The target is a DUF4352 domain-containing protein from Propionibacteriaceae, possibly a single domain of it. The site consists mainly of strands near the two ends of its sequence, with their adjoining loops.

Target sequence: MALDTRVTVRLESVSATTVKAVTPGQDSGPAVKVSVSVQNRSTAPVVVDSAVVSLTADKGSSGVGTTAGDPHPLKGSVAPGATARGTYIFMLAPAKGRQITVSVNYSAGEPVAVFTGRTA

Starting design, an 80-residue minibinder: DVDIKVKFKELPDDKLRVRVRMRGKLSFKERNAYLDKVIDEAEAKGYYLILSMEIHMEYLDEKTGEVEYNVRIDFKKESN

Folding the sequences together gives this model.
């Protein structure tokens, strides 16, 4: 697969929070909320339905993706010149003071952005 | 009061590595605005494709919120 698509992936925010379960099967607890954007700087639509956002923490632990807290994953197609936003929530206990890595792959096989840092 | 240093290094195969260090009180929005300027500068040099972006953040002073970002962006000169 060619890596010639002009796409800019941005990490817009990362915050420790607490989510409350509102449907069966969800858990309440500490979490990290991640907001990302995908700007299409190319001349063709970019499909982001296969986007994967993941979070790992110190000592190889992983944040567990949840539907609690009303996440809005990247979905659909980004028109040329447009920007799409996605929000993701990962259960992580504790959520504050953690060294985390967020990886954003906007399309299958396209490693675009990696953020490392500590949650406050 | 944000200290920014940018280094551009041309690599083989029409690639460019840009390293950005940003120190100060920076929101994610402000950091992204500075990175957008660097991306625009790389594009003006003919490097239109972002191959990868790695961002490392650490606190210089947790009480004031002062941070240091170390960013590496790898570009390629043109699409295939």
């Amino acid at each position: 697969m060619a890596l010639d698509t002009r796409v800019t992936v941005r990490l817009e925010s990362v915050s420790a929070t607490t989510v409350k379960a509102v449907t069966p099967g969800q858990d309440s607890g500490p979490a990290v909320k991640v907001s990302v954007s995908v700007q299409n700087r190319s001349t063709a639509p970019v499909v982001v339905d296969s986007a994967v956002v993941s979070l790992t923490a110190d000592k190889g632990s992983s944040g567990v993706g949840t539907t609690a807290g009303d996440p809005h994953p990247l979905k659909g197609s980004v028109a040329p010149g447009a920007t799409a936003r996605g929000t993701y929530i990962f259960m992580l206990a504790p959520a504050k003071g953690r060294q985390i890595t967020v990886s954003v792959n906007y399309s299958a096989g396209e490693p675009v952005a990696v953020f490392t840092g500590r949650t406050a | 009061d944000v200290d920014i240093k940018v280094k551009f290094k041309e690599l083989p195969d029409d690639k460019l590595r840009v390293r950005v260090r940003m120190r100060g009180k920076l929101s994610f929005k402000e950091r992204n605005a500075y990175l957008d300027k660097v991306i625009d500068e790389a594009e003006a040099k003919g490097y239109y494709l972002i191959l990868s972006m790695e961002i490392h953040m650490e606190y210089l002073d947790e009480k004031t919120g002062e941070v240091e970002y170390n960013v590496r962006i790898d570009f390629k000169k043109e699409s295939n």

The binder's third strand pairs, backbone to backbone, with target Val112, Val114 and Thr116, while its first helix lies against the target stretch from Arg10 to Val14. All structures and binding outcomes here are computed predictions, not measurements.

## Candidate 1: R31M

Q: Does R31M cost us anything in binding to the target?

A: No, predicted binding improves greatly. Binder Arg31, in the first helix, hydrogen bonds to the backbone of target Leu11, whereas Met31 has no lasting contact. The neighbouring binder Asn32 gains a backbone hydrogen bond to target Arg10, while binder Asp40 and Met57 lose contact with target Arg41 and Gly117, respectively. The helix may settle better without the arginine, but the contacts do not explain so large a gain. This candidate becomes the running best.

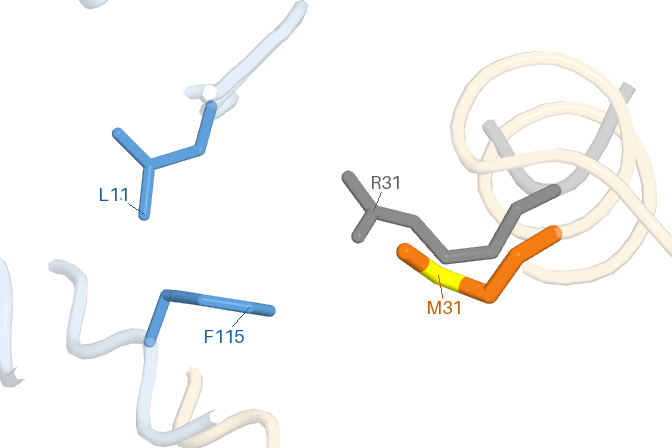
R31M beside target Leu11 and Phe115, with the old side chain gray, the new one orange and target residues blue. Dashes in these pictures mark polar contacts in a single prediction; a bond that most other predictions lack is treated as absent in the text.

## Candidate 2: E66I

Q: Does the E66I variant hold on to the target more tightly?

A: Seemingly not; its predicted grip stays similar. Neither glutamate nor isoleucine at this position in the binder's fourth strand keeps contact with the target. Binder Glu78 loses a salt bridge to target Arg6 at no apparent cost. The edit is not kept.

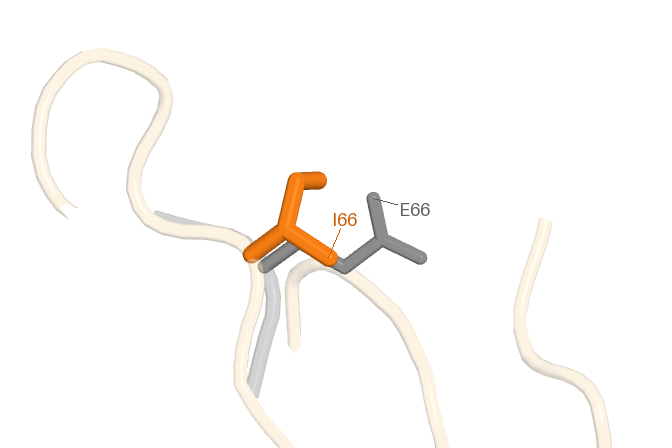
E66I, with no target residue near enough to draw.

## Candidate 3: D36Y and I55L

Q: Is D36Y together with I55L an upgrade?

A: No, it is predicted to be a large downgrade. In the binder's helix, Asp36 forms a salt bridge with target Arg10. Tyr36 instead rests against that arginine and hydrogen bonds to target Glu12, and binder Asn32 loses its backbone bond to Arg10. In the binder's third strand, Leu55 preserves the backbone pairing and the contact with target Phe115.

Losing the charge pair is a plausible cause, but leucine's different shape could also matter, and the two edits cannot be separated. Both are dropped.

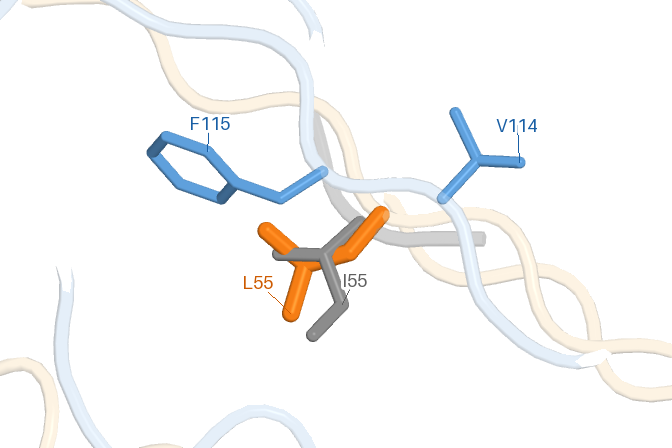
I55L beside target Val114 and Phe115.

## Candidate 4: L49H and I55V

Q: If the variant with L49H and I55V were made, would it lose grip on the target?

A: No, its grip is expected to stay about the same. In the binder's third strand, Leu49 touches target Thr5, and His49 reaches Asp4 as well. Binder Val55, branched near the backbone like isoleucine, still pairs with target Val114 and Thr116 and lies against Phe115. The running best is unchanged.

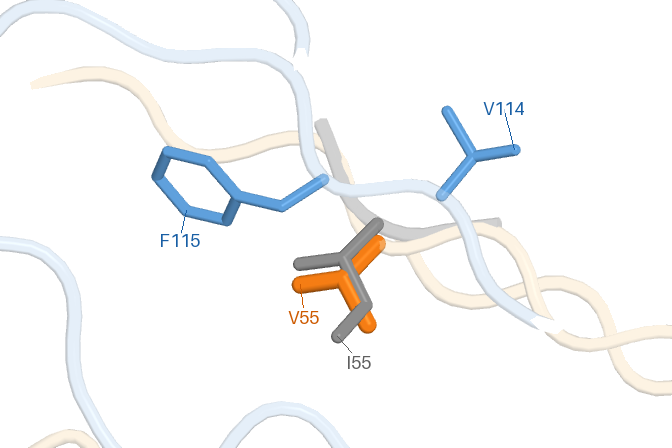
I55V beside target Val114 and Phe115.

## Candidate 5: L49F

Q: Does binding to the target get worse or better with L49F?

A: Most likely neither, by the prediction. Binder Phe49 trades leucine's contact with target Thr5 for Leu3 and Asp4, suggesting that this target loop accommodates a ring without rewarding it. The edit is set aside.

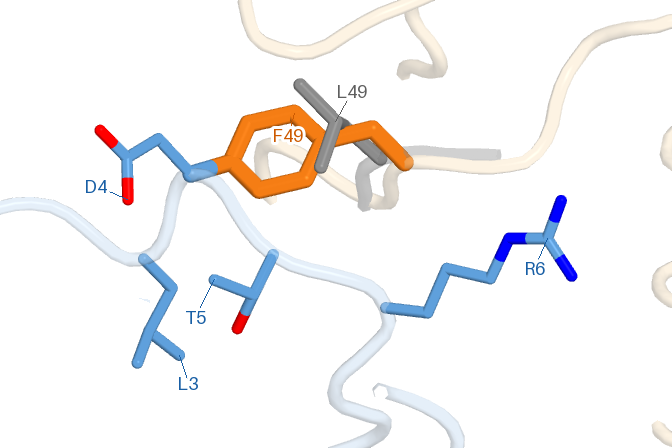
L49F beside target Leu3, Asp4, Thr5 and Arg6.

## Candidate 6: Y59F

Q: Does Y59F cost us any binding?

A: No cost; predicted binding holds. Both rings rest against target Arg118 from the binder's third strand, so the tyrosine hydroxyl appears dispensable. The running best keeps Tyr59.

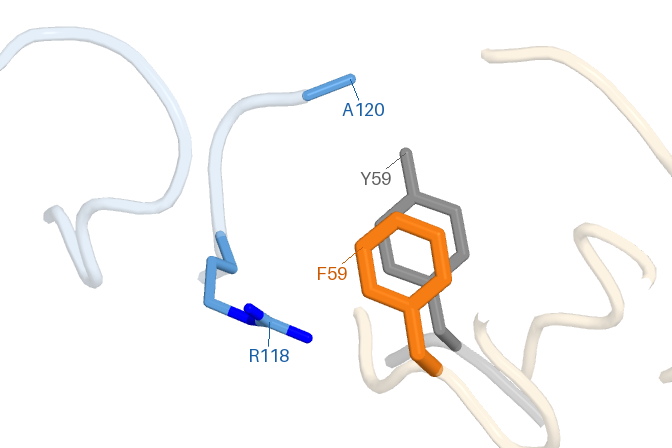
Y59F beside target Arg118 and Ala120.

## Candidate 7: L49E

Q: Does the L49E variant hold the target more tightly?

A: Seemingly not; the modelled grip is much the same. Binder Glu49 touches target Thr5 just as leucine does. Tolerance of a charge suggests that the position is partly exposed to water. The edit is not carried forward.

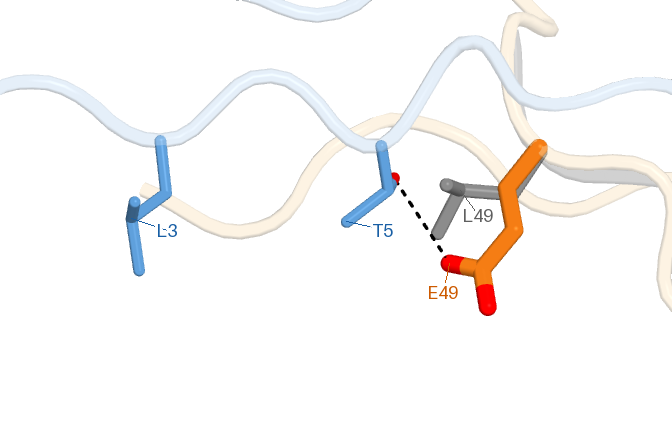
L49E beside target Leu3 and Thr5.

## Candidate 8: F28V

Q: Is F28V an upgrade?

A: No, a predicted downgrade. From the binder's helix, Phe28 spreads across target Leu11, Glu12, Ser13, Val14 and Phe115, whereas Val28 only grazes Leu11 and Glu12. Valine is hydrophobic too, but probably too short to span both target strands. Phe28 stays.

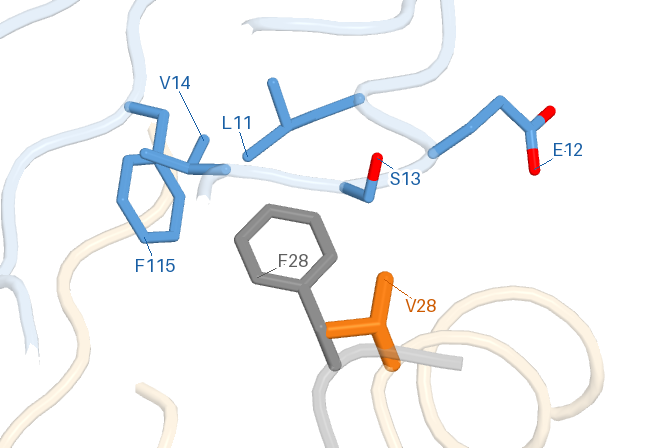
F28V beside target Leu11 through Val14 and Phe115.

## Candidate 9: D40E and I50V

Q: If the variant with D40E and I50V were made, would it lose grip?

A: No, its grip is predicted to tighten. Neither Asp40 nor Glu40 in the binder's helix makes a persistent target contact. In the third strand, binder Val50 sits against target Thr8 as Ile50 does. The smaller side chain may fit more easily, or glutamate may stabilize the helix better than aspartate, but the contacts do not settle which edit matters. Both enter the running best.

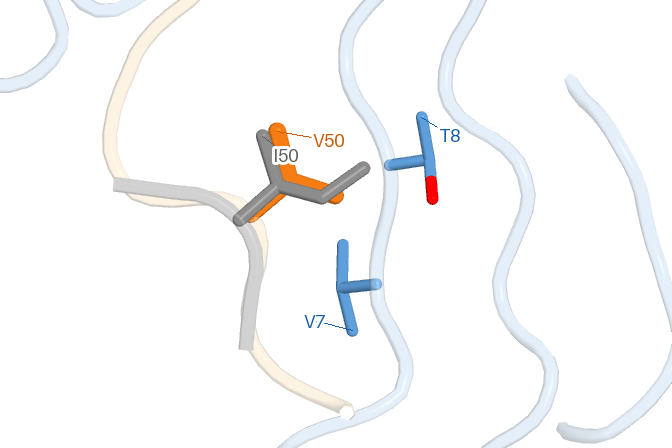
I50V beside target Val7 and Thr8.

## Candidate 10: L49V

Q: Can you tell me whether binding gets worse or better with L49V?

A: Better, according to the prediction. Binder Val49 touches target Asp4 as well as Thr5, where leucine touches only Thr5. Histidine and phenylalanine also reach Asp4 without a gain, so that contact is an incomplete explanation. Valine's preference for strands may help, as may the new neighbour, binder Val50. The edit is carried forward.

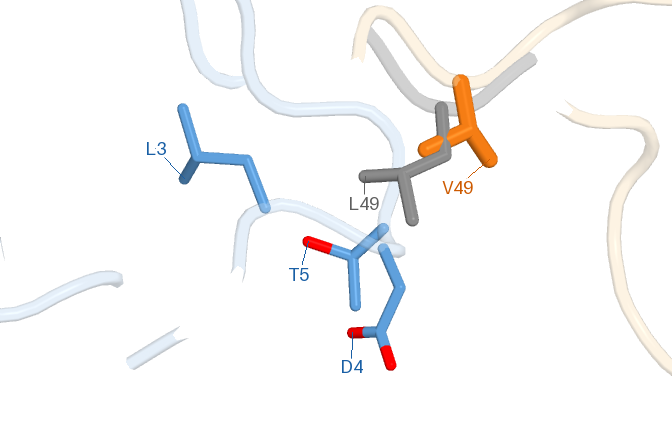
L49V beside target Leu3, Asp4 and Thr5.

## Candidate 11: M57Q

Q: Does M57Q cost us anything in binding?

A: Yes, predicted binding weakens. Binder Met57, in the third strand, lies against target Phe115 and pairs with the Thr116 backbone. Gln57 keeps both interactions, touches target Gly117 and hydrogen bonds to the Arg118 backbone. However, binder Phe28 loses target Val14, and binder Asn32 loses its bonds to target Arg10. A polar amide probably suits the Phe115 ring less well than methionine, despite the added contacts. Met57 stays.

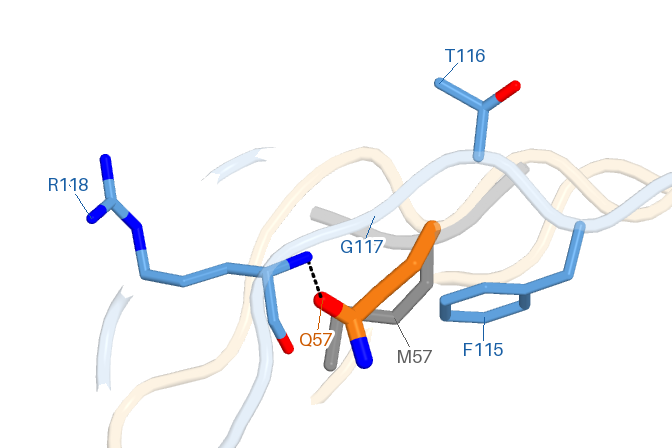
M57Q beside target Phe115, Thr116, Gly117 and Arg118.

## Candidate 12: N32Y

Q: Does the N32Y variant hold on more tightly?

A: Seemingly not; its computed grip loosens. In the binder's helix, Asn32 hydrogen bonds to target Arg10 and the Leu11 backbone. Tyr32 presses against both and keeps a bond to Leu11, but gives up those to Arg10. Binder Phe28 also loses target Leu11 and Val14, suggesting that the bulky ring disturbs nearby packing. The edit is dropped.

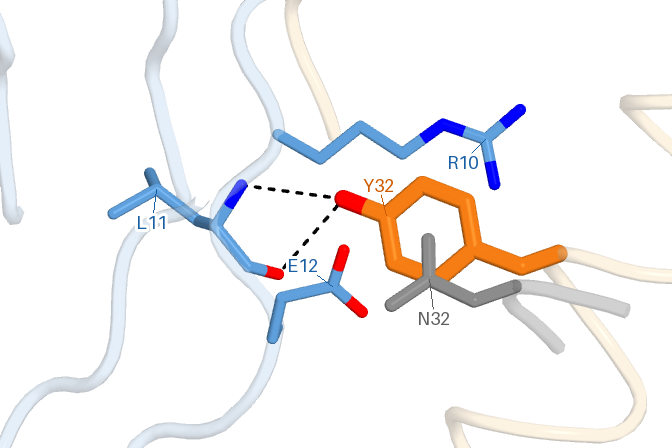
N32Y beside target Arg10, Leu11 and Glu12.

## Candidate 13: M57H

Q: Is M57H an upgrade?

A: No, it is modelled as a downgrade. Binder His57 retains the contacts with target Phe115 and Thr116, but binder Phe28 and Val49 lose target Val14 and Asp4, respectively. As with glutamine, polarity beside Phe115 may be the problem. The running best is unchanged.

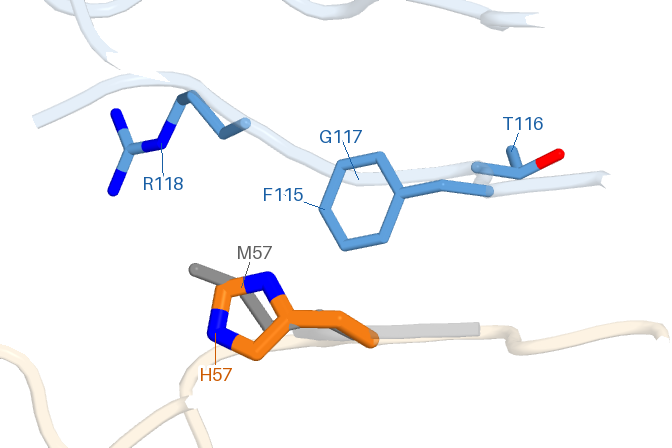
M57H beside target Phe115 through Arg118.

## Candidate 14: M57L

Q: If the M57L variant were made, would it lose grip?

A: No, its expected grip stays about the same. Binder Leu57 reproduces methionine's contacts with target Phe115 and Thr116, and binder Leu60 now touches target Ala120. Alongside the two polar replacements, this suggests that hydrophobic character matters more here than methionine itself. With no gain, Met57 remains.

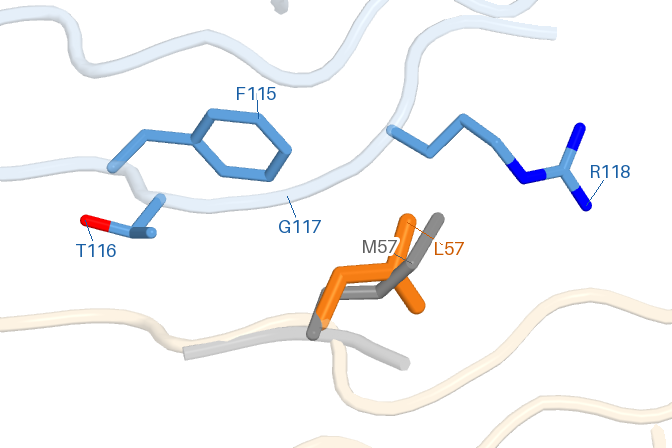
M57L beside target Phe115 through Arg118.

## Candidate 15: F28V

Q: Does binding get worse or better with F28V, now that the running best includes D40E, L49V and I50V?

A: Much worse, the prediction says. Binder Val28 only brushes target Leu11, Glu12, Ser13 and Phe115 and misses Val14, all of which Phe28 covers. Binder Asn32 also loses a hydrogen bond to target Arg10. A loss on two backgrounds supports the inference that this patch needs a large side chain. Phe28 is retained.

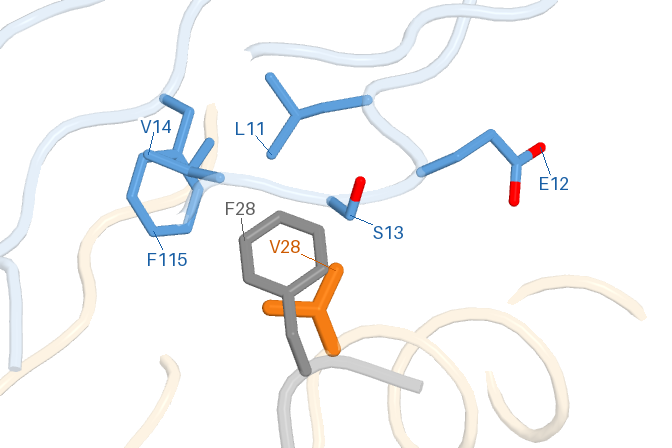
F28V beside target Leu11 through Val14 and Phe115.

## Candidate 16: I55K

Q: Does I55K cost us anything in binding to the target?

A: Yes, predicted binding falls sharply. Binder Ile55 sits in the middle of the paired strand, bonded through its backbone to target Val114 and Thr116, with its side chain against Phe115. The Lys55 variant cannot be placed reliably on the target, so its contacts are unknown. Burying a charge in a hydrophobic spot is a likely cause. The edit is discarded.

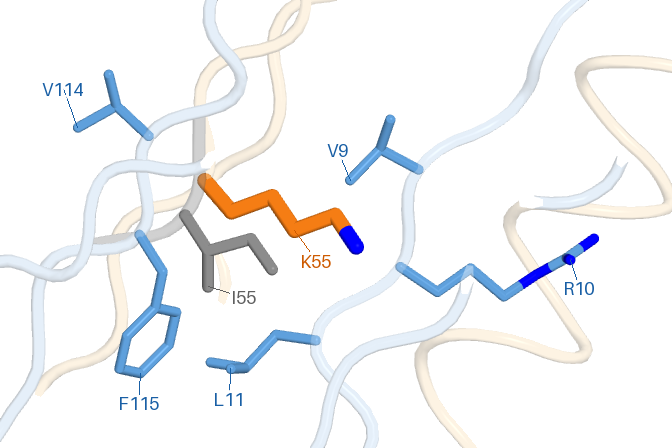
I55K with target Val9, Arg10, Leu11, Val114 and Phe115.

## Candidate 17: S52M

Q: Does the S52M variant hold on to the target more tightly?

A: Seemingly not; its predicted grip is similar. In the binder's third strand, Ser52 and Met52 both touch target Val112, and the longer side chain finds no new partner. The edit is not kept.

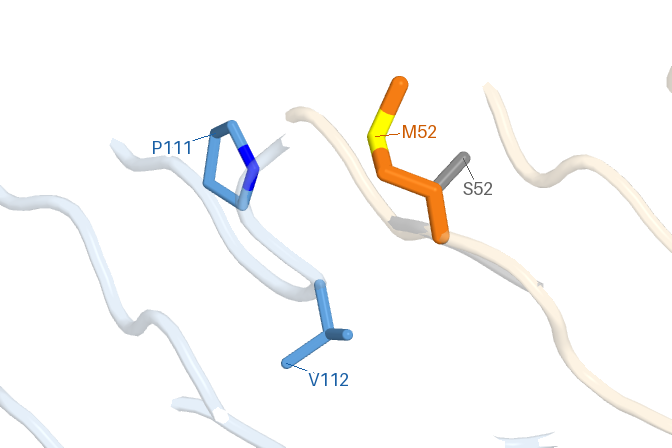
S52M beside target Pro111 and Val112.

## What the target wants

The overall best is candidate 10, which carries R31M, D40E, L49V and I50V. It is predicted to bind far better than the starting design, with a confidently modelled interface.

Final sequence: DVDIKVKFKELPDDKLRVRVRMRGKLSFKEMNAYLDKVIEEAEAKGYYVVLSMEIHMEYLDEKTGEVEYNVRIDFKKESN

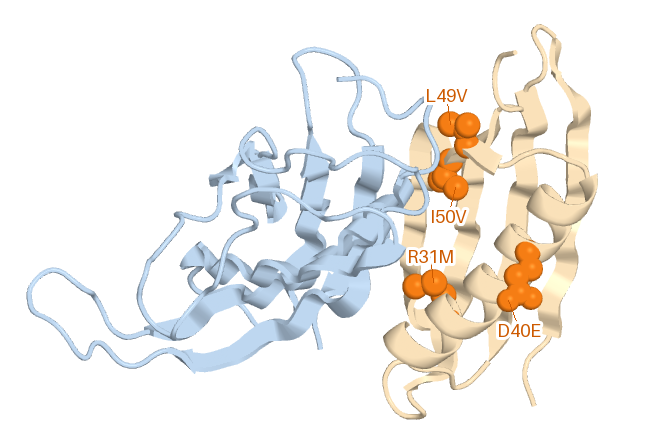
The final complex, with the target pale blue, the binder pale orange and side chains that differ from the start as orange spheres.

The predictions favor a binder strand that pairs with target Val112, Val114 and Thr116 through the backbones of binder Met53, Ile55 and Met57. Side chains facing target Phe115 do best when hydrophobic: isoleucine at binder position 55, where valine is tolerated in a paired edit, and methionine or leucine at 57. Valine is favored at binder position 49, although that position accepts varied chemistry. Binder Val50 and Glu40 are supported only as a pair.

On the binder's helix, the predictions favor the large ring of Phe28 across both target strands, methionine over arginine at 31, and the compact Asn32 hydrogen bonding to target Arg10 and Leu11. Keeping binder Asp36 opposite Arg10 looks prudent, though it is never tested alone.

The edits tried at binder positions 52, 59 and 66 make little predicted difference. The changes to avoid are shrinking Phe28, putting a bulky ring at 32, combining D36Y with I55L, and placing a charge at 55 or a polar side chain at 57 beside target Phe115.